The target is an EthD family reductase from Hyphomicrobiales, possibly a single domain of it.

Target sequence: MATALILYPPPQDRKKFEHHYRTKHFPLVKKIPGLQSVQISRQPPRSLEGGEPYYLAIELEFASLVEMEAAFQSPESQAASADLANFAPPGRIRYTYNRVPIRGGNKT

Starting binder, an 81-residue minibinder: SLEKLAKEAIEAIDNEDDEKAKELLEKLKEKGNPSLKKVANALDEALKAFEEDSSEENSYNLFIYKIALMDEAEKEEAEQQ

The two are predicted to dock like this:
């Protein structure tokens, strides 16, 4: 399992950002081949240590890093990347990594 | 269509036509599969919360559940074809 973690800083116009993300950007993201799931922060991420503020956290899930890298070369991914200039505030970051399940939380 | 109903419900929310939004969400709950019913319910609750308190937190919840509703309606409609 591989994850792309995307963090958007607070937009200057929240309503415009939200409308564009919902109606234009997310539909492009959903077309990315090999995408298994999208997780969206239920609330703006909070820094407990006073770090950089973020408004929206997105997690894109793929079967592997190899498949994720191939997906990011697709025309669908390139279309989504091109759309960032239309709405994404400066300071958007993306991290990629593999995940391995070690242990469930308190329910195990 | 489920996609059309979802789009219209979201537009009604955006236009502050709460009565129409709730009517359309009820239609989605009646016609939708269990997953769509769950998301339509969540958006209805988010709308009620926002009507009582227009905080940034409640506004954000509307944004999230609008995305979820549209996505779930698209998925169910694709399955019906």
């Amino acid at each position: 399992m591989a994850t792309a973690l995307i963090l958007y800083p607070p937009p200057q116009d929240r309503k415009k950002f939200e409308h564009h993300y919902r109606t234009k950007h997310f539909p492009l993201v959903k077309k990315i081949p090999g995408l298994q799931s999208v997780q969206i922060s239920r609330q703006p991420p909070r820094s407990l240590e006073g770090g950089e503020p973020y408004y929206l956290a997105i997690e894109l899930e793929f079967a592997s890093l190899v498949e994720m890298e191939a997906a990011f070369q697709s025309p669908e991914s390139q279309a989504a990347s091109a759309d960032l200039a239309n709405f994404a505030p400066p300071g958007r970051i993306r991290y990629t990594y593999n995940r391995v399940p070690i242990r469930g939380g308190n329910k195990t | 269509s489920l996609e059309k109903l979802a789009k219209e419900a979201i537009e009604a929310i955006d236009n502050e036509d709460d009565e129409k939004a709730k009517e359309l969400l009820e239609k989605l709950k009646e016609k939708g599969n269990p997953s769509l019913k769950k998301v339509a319910n969540a958006l209805d609750e988010a709308l009620k919360a926002f009507e009582e308190d227009s905080s940034e937190e409640n506004s954000y919840n509307l944004f999230i559940y609008k995305i979820a509703l549209m996505d779930e309606a698209e998925k169910e409609e694709a399955e019906q074809q």

The target's site combines a helical face (R14, K15, F17, E18, Y21, R22, F26, K30), strand residues (I40, Y55, L56) and a loop (S41 to P44). It mixes positive charges with nonpolar patches, and the binder meets it mainly with helix 4.

All structures and binding effects here are computed, not measured. Each variant is compared with the parent, the best design so far. Mutated positions are always the binder's.

## Variant 1

Q: Binder E56 forms a salt bridge with target R14, Y60 and Y65 hydrogen-bond to the target loop, and F63 rests against target E18, Y21 and L56. What follows from E to N at position 56, Y to F at 60, F to K at 63 and Y to H at 65?

A: Predicted affinity is much lower, and the binder cannot be placed reliably. A charge replacing the ring at 63 may be costly, as may the lost hydroxyls.

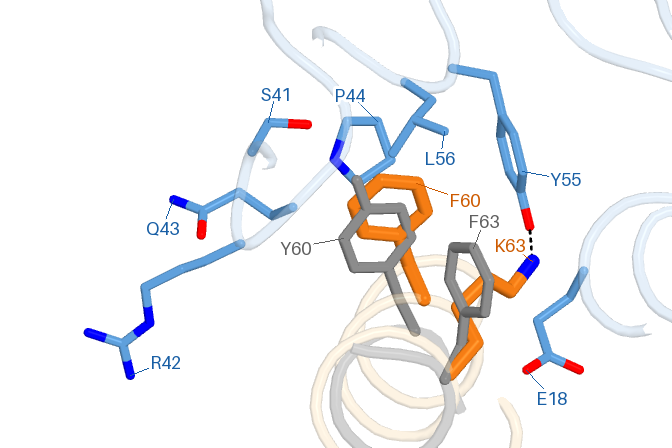
Y to F at 60 and F to K at 63 near target E18, S41 and L56, with old side chains gray, new ones orange and target residues blue. Here and below, any dashes link polar atoms that lie close in one sampled model; the text goes by what most predictions agree on, which may be fewer bonds.

## Variant 2

Q: Binder E56 and E74 pair with target R14 and K30, Y60 lines the loop, and I67 nestles among target Y21, R22, F26 and I40. What about E to D at position 56, Y to W at 60, I to H at 67 and E to L at 74?

A: The binding mode becomes uncertain, with much lower predicted affinity. Polar histidine may suit the largely nonpolar patch poorly.

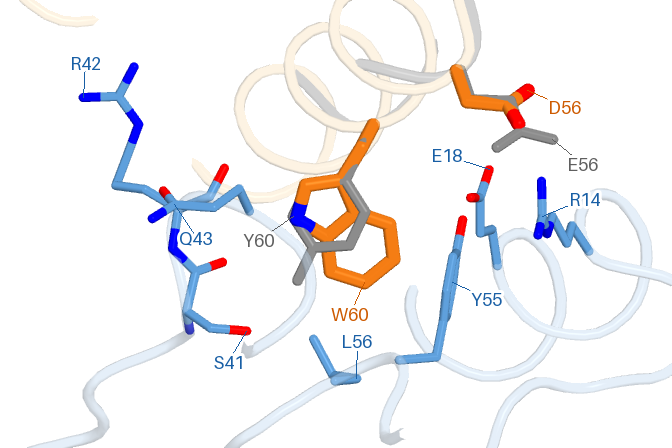
Y to W at 60 and E to D at 56, overlaid on the parent's pose, near target R14, S41 and Y55.

## Variant 3

Q: Binder E56 meets target R14, I64 grazes I40 and S41, Y65 bonds to R42, and I67 contacts Y21 and F26. How do E to L at position 56, I to E at 64, Y to F at 65 and I to V at 67 fare?

A: Predicted affinity falls sharply, leaving no trustworthy arrangement. Charging 64 while shortening 67 plausibly erodes a shared hydrophobic surface.

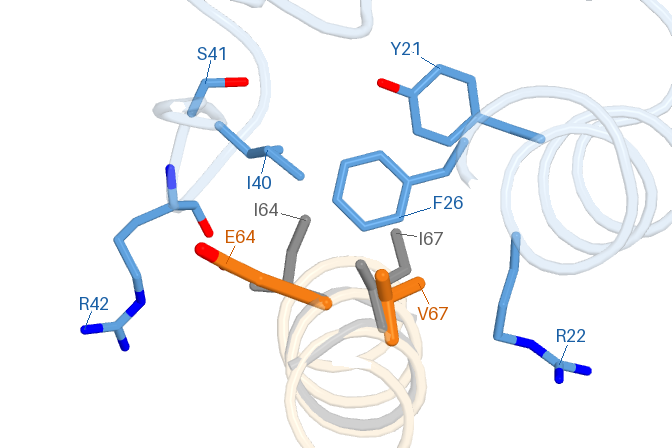
I to V at 67 and I to E at 64, overlaid on the parent's pose, near target Y21, F26 and I40.

## Variant 4

Q: Binder E56 pairs with target R14, I64 and I67 adjoin I40, and D71 meets F26 and K30. What comes of E to Y at position 56, I to Q at 64, I to V at 67 and D to F at 71?

A: This variant has much lower predicted affinity and no dependable placement. Removing acids that face positive residues could compound the loss of isoleucine packing.

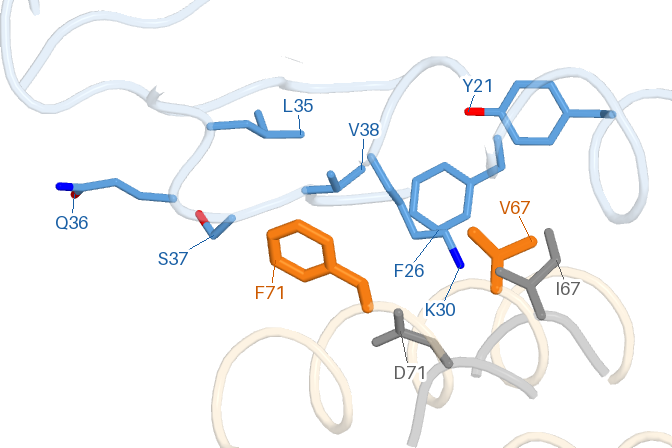
I to V at 67 and D to F at 71 near target Y21, F26 and K30.

## Variant 5

Q: Binder I10, K66 and I67 all reach target R22, I10 only faintly, while Y60 bonds to S41. What happens with I to T at position 10, Y to F at 60, K to V at 66 and I to E at 67?

A: Predicted affinity is far lower, and the complex is poorly defined. Burying glutamate beside the target's aromatic rings is one likely cost.

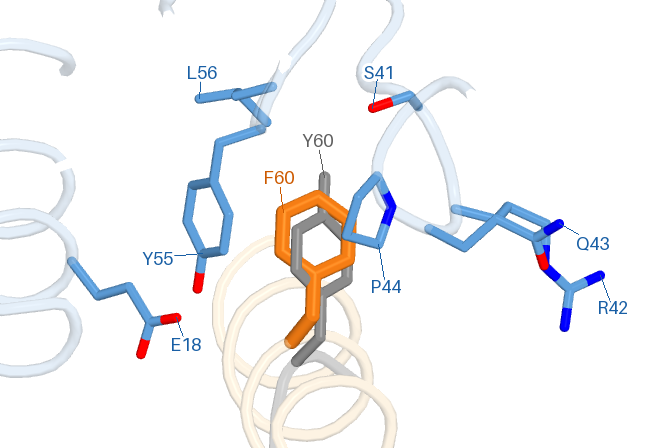
Y to F at 60 near target S41, P44 and Y55.

## Variant 6

Q: Binder N61 brushes target R42, F63 contacts E18, Y21 and L56, and E52 and E76 have no regular partner. What about E to K at position 52, N to L at 61, F to W at 63 and E to A at 76?

A: Predicted affinity is higher, so these mutations are kept. Binder W63 extends to target F17 and Y55 and hydrogen-bonds to E18's backbone, while L61 lies against target R42. The larger indole with its NH donor and the added leucine surface probably outweigh the contacts lost: binder Y60 with target S41's backbone, K66 with R22, and I67 with I40.

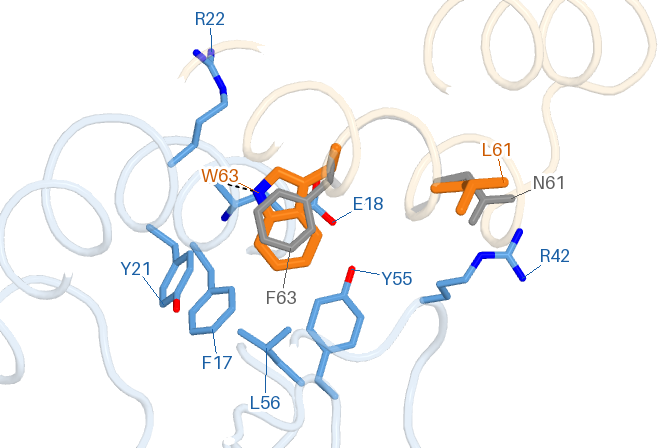
F to W at 63 and N to L at 61 near target F17, E18, R42 and Y55.

## Variant 7

Q: Binder E56 now leans on target R14 without a salt bridge, Y65 skims R42, and L24 and N41 make no consistent contact. How do L to F at position 24, N to Q at 41, E to L at 56 and Y to M at 65 compare?

A: With higher predicted affinity, this becomes the parent. Binder L56 still meets target R14, and the other new residues have no stable partner. Leucine may suit arginine's hydrocarbon stem, but the contacts leave the gain largely unexplained.

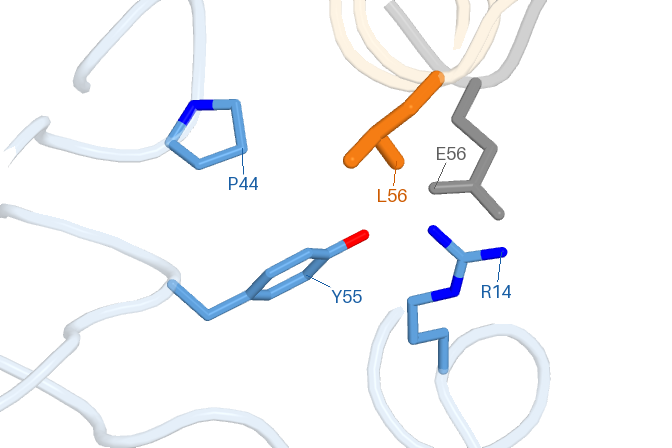
E to L at 56 near target R14, P44 and Y55.

## Variant 8

Q: Binder L61 contacts target R42, I64 covers I40, and K66 and I67 meet R22. What follows from L to F at position 61, I to R at 64, K to R at 66 and I to L at 67?

A: Predicted affinity drops steeply, and the docking is unreliable. Arginine at 64 brings positive charge toward an already positive site, and leucine's different branching may fit poorly at 67.

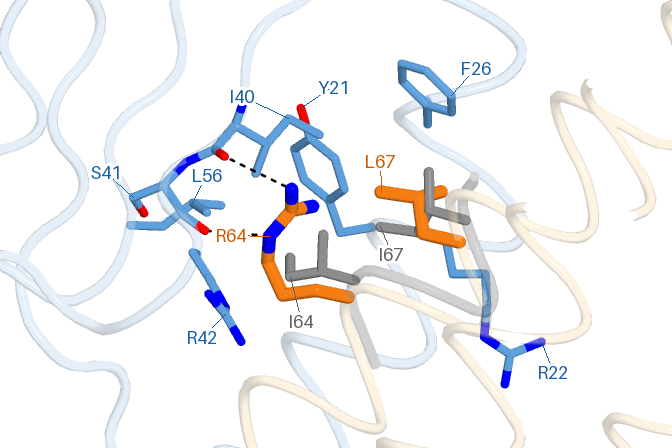
I to L at 67 and I to R at 64 near target Y21, F26, I40 and R42.

## Variant 9

Q: Binder E3, D18, A42 and A68 make no lasting target contact. What comes of E to A at position 3, D to Y at 18, A to E at 42 and A to V at 68?

A: The result is higher predicted affinity, and all are carried forward. Only binder E42 reaches the target, lightly, at R42. Attraction there might help, yet binder K66 now sits near like-charged target R22 and D71 leaves target F26, so the contacts offer no clear explanation.

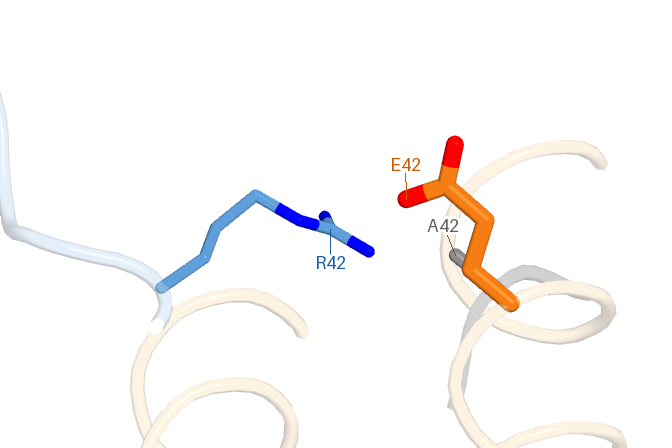
A to E at 42 near target R42.

## Variant 10

Q: Binder L56 contacts target R14, E57 is unpartnered, and D71 and E74 both pair with target K30. What about L to G at position 56, E to D at 57, D to P at 71 and E to L at 74?

A: Predicted affinity is much lower. Binder G56, D57 and P71 make only glancing contacts, and the K30 salt bridges vanish, although binder E42 gains one to target R42. Glycine and proline may also destabilize helix 4.

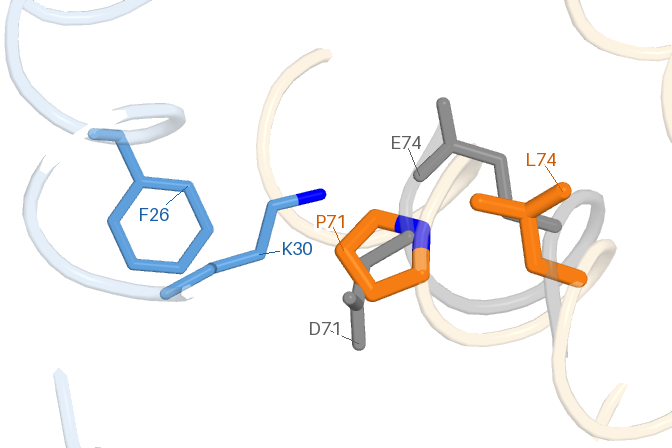
D to P at 71 and E to L at 74 near target F26 and K30.

## Variant 11

Q: Binder D14 pairs with target R22, E57 is free, Y60 bonds to S41 and Y55's backbone, and L61 meets R42. How do D to E at position 14, E to D at 57, Y to L at 60 and L to V at 61 fare?

A: A far lower predicted affinity results. Binder E14 and V61 keep their partners, and D57 gains a salt bridge to target R46. However, L60 loses tyrosine's hydrogen bonds and its contact with target R42, while W63 leaves target F17 and Y55, suggesting that tyrosine helps seat the helix.

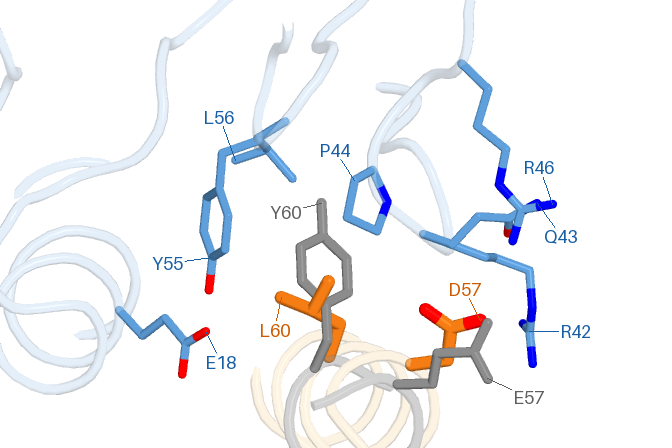
Y to L at 60 and E to D at 57 near target R42, R46 and Y55.

## Variant 12

Q: Binder I10 grazes target R22, E57 is free, I67 contacts Y21, R22 and F26, and D71 pairs with K30. What happens with I to M at position 10, E to D at 57, I to K at 67 and D to E at 71?

A: Predicted affinity is much lower, with no credible placement. Lysine at 67 is the most drastic change, putting positive charge beside the target's rings and R22.

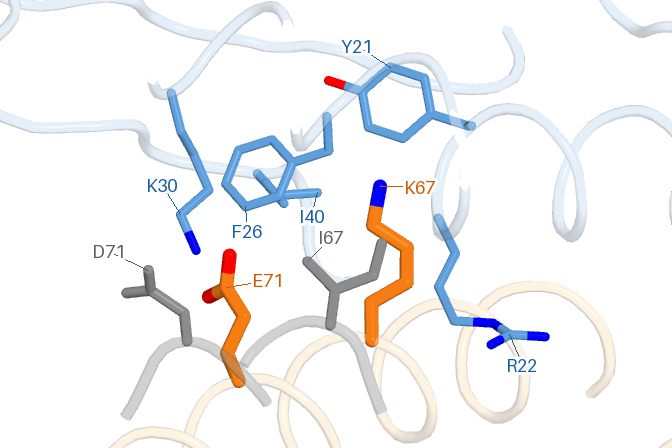
I to K at 67 and D to E at 71 near target R22, F26 and K30.

## Variant 13

Q: Binder Y60 hydrogen-bonds to target S41 and Y55, while K48, E57 and A76 lack regular partners. What about K to E at position 48, E to P at 57, Y to F at 60 and A to E at 76?

A: Predicted affinity is lower. Binder F60 retains the ring's packing but neither hydrogen bond, and binder S59 loses its bond to target K15. The hydroxyl probably matters, though proline could also disturb the helix.

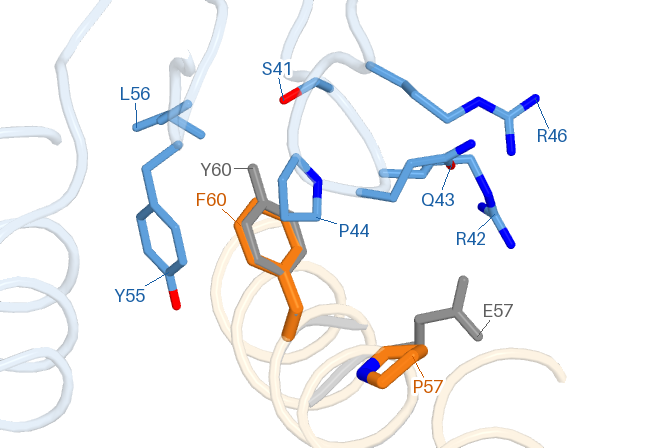
Y to F at 60 and E to P at 57 near target S41, R46 and Y55.

## Variant 14

Q: Binder E42 and L61 adjoin target R42, E57 is free, and I64 covers target I40. What follows from E to Y at position 42, E to D at 57, L to Q at 61 and I to W at 64?

A: The variant's predicted affinity is below the parent's. Binder W64 adds packing and a backbone hydrogen bond at target R42, and D57 pairs with R46. Yet Y42 and Q61 largely withdraw, and W63 trades target F17 and Y55 for I40, perhaps displaced by its bulky neighbour.

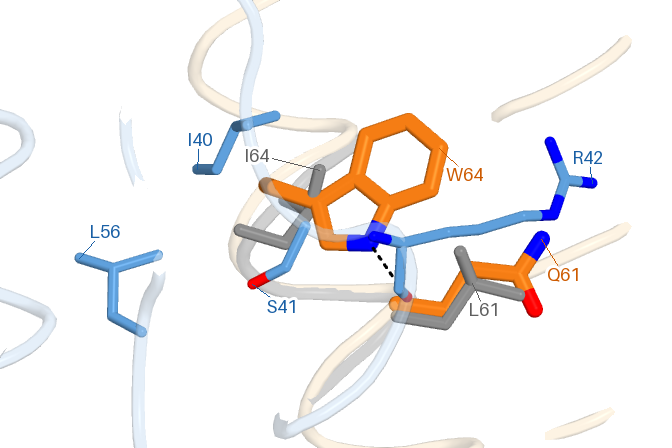
I to W at 64 and L to Q at 61 near target I40 and R42.

## Variant 15

Q: Binder D14 and D71 pair with target R22 and K30, W63 lies among F17, Y21 and Y55, and M65 brushes R42. What comes of D to Q at position 14, W to H at 63, M to W at 65 and D to E at 71?

A: Predicted affinity is far lower, and the binder's position is uncertain. Histidine likely cannot fill the indole's space, and glutamine cannot form a salt bridge.

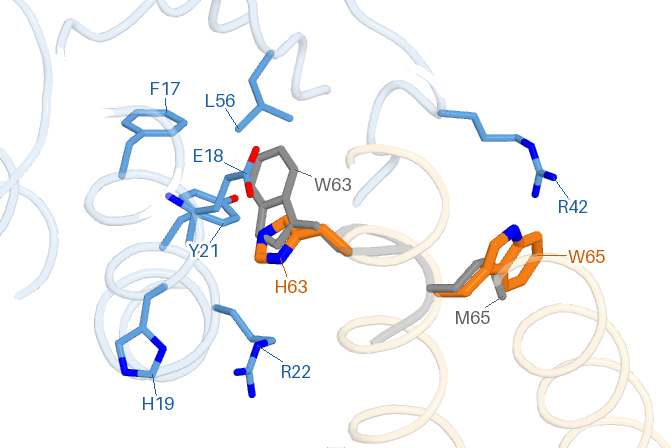
W to H at 63 and M to W at 65, overlaid on the parent's pose, near target F17, Y21 and R42.

## Variant 16

Q: Binder E42 and L61 adjoin target R42, I64 covers I40, and D71 pairs with K30. How do E to R at position 42, L to M at 61, I to Y at 64 and D to N at 71 compare?

A: Predicted affinity comes out lower. Binder M61 keeps its contact and Y64 spreads onto the loop, but W63 loses target F17. Binder R42 now faces target R42, and N71 offers K30 only a hydrogen bond, so poorer charge matching may contribute.

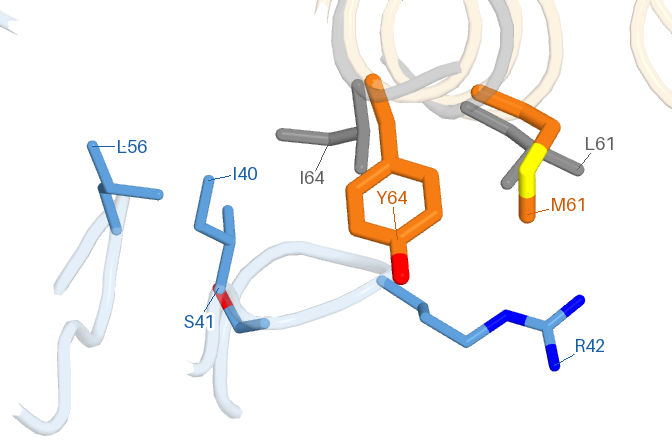
I to Y at 64 and L to M at 61 near target I40, S41 and R42.

## What the predictions favor

Variant 9, which includes the mutations of variants 6 and 7, is best overall, with a confidently modelled interface and much higher predicted affinity than the start.

Final binder: SLAKLAKEAIEAIDNEDYEKAKEFLEKLKEKGNPSLKKVAQELDEALKAFEKDSSLENSYLLWIMKIVLMDEAEKAEAEQQ

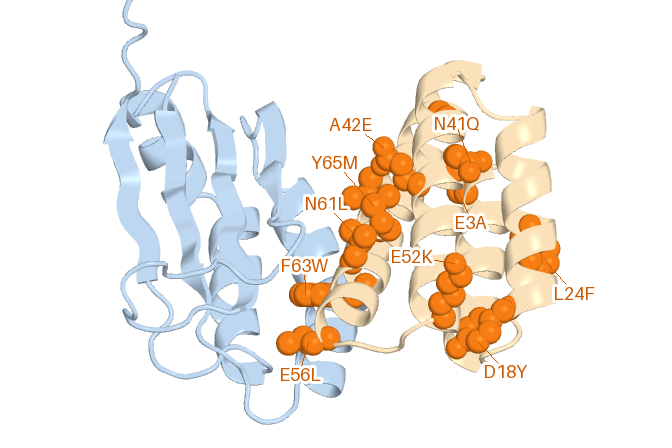
The final complex, with the target pale blue, the binder pale orange and side chains that differ from the start as orange spheres.

Because mutations always come in groups, individual preferences remain inferences. The predictions favor a core of binder Y60, bonding to target S41 and Y55; W63, filling the space among F17, E18, Y21, Y55 and L56; and I67, against Y21, R22 and F26. Around it, they favor aliphatic side chains: binder L56 on target R14, L61 on R42 and I64 on I40. At the rim, binder D14 pairs with target R22, D71 and E74 pair with K30, and S59 bonds to K15.

Avoid charged or polar replacements at binder positions 64 and 67, bulky rings at 64, smaller residues at 63, loss of the hydroxyl at 60, glycine or proline in helix 4, and added positive charge facing the target's arginines.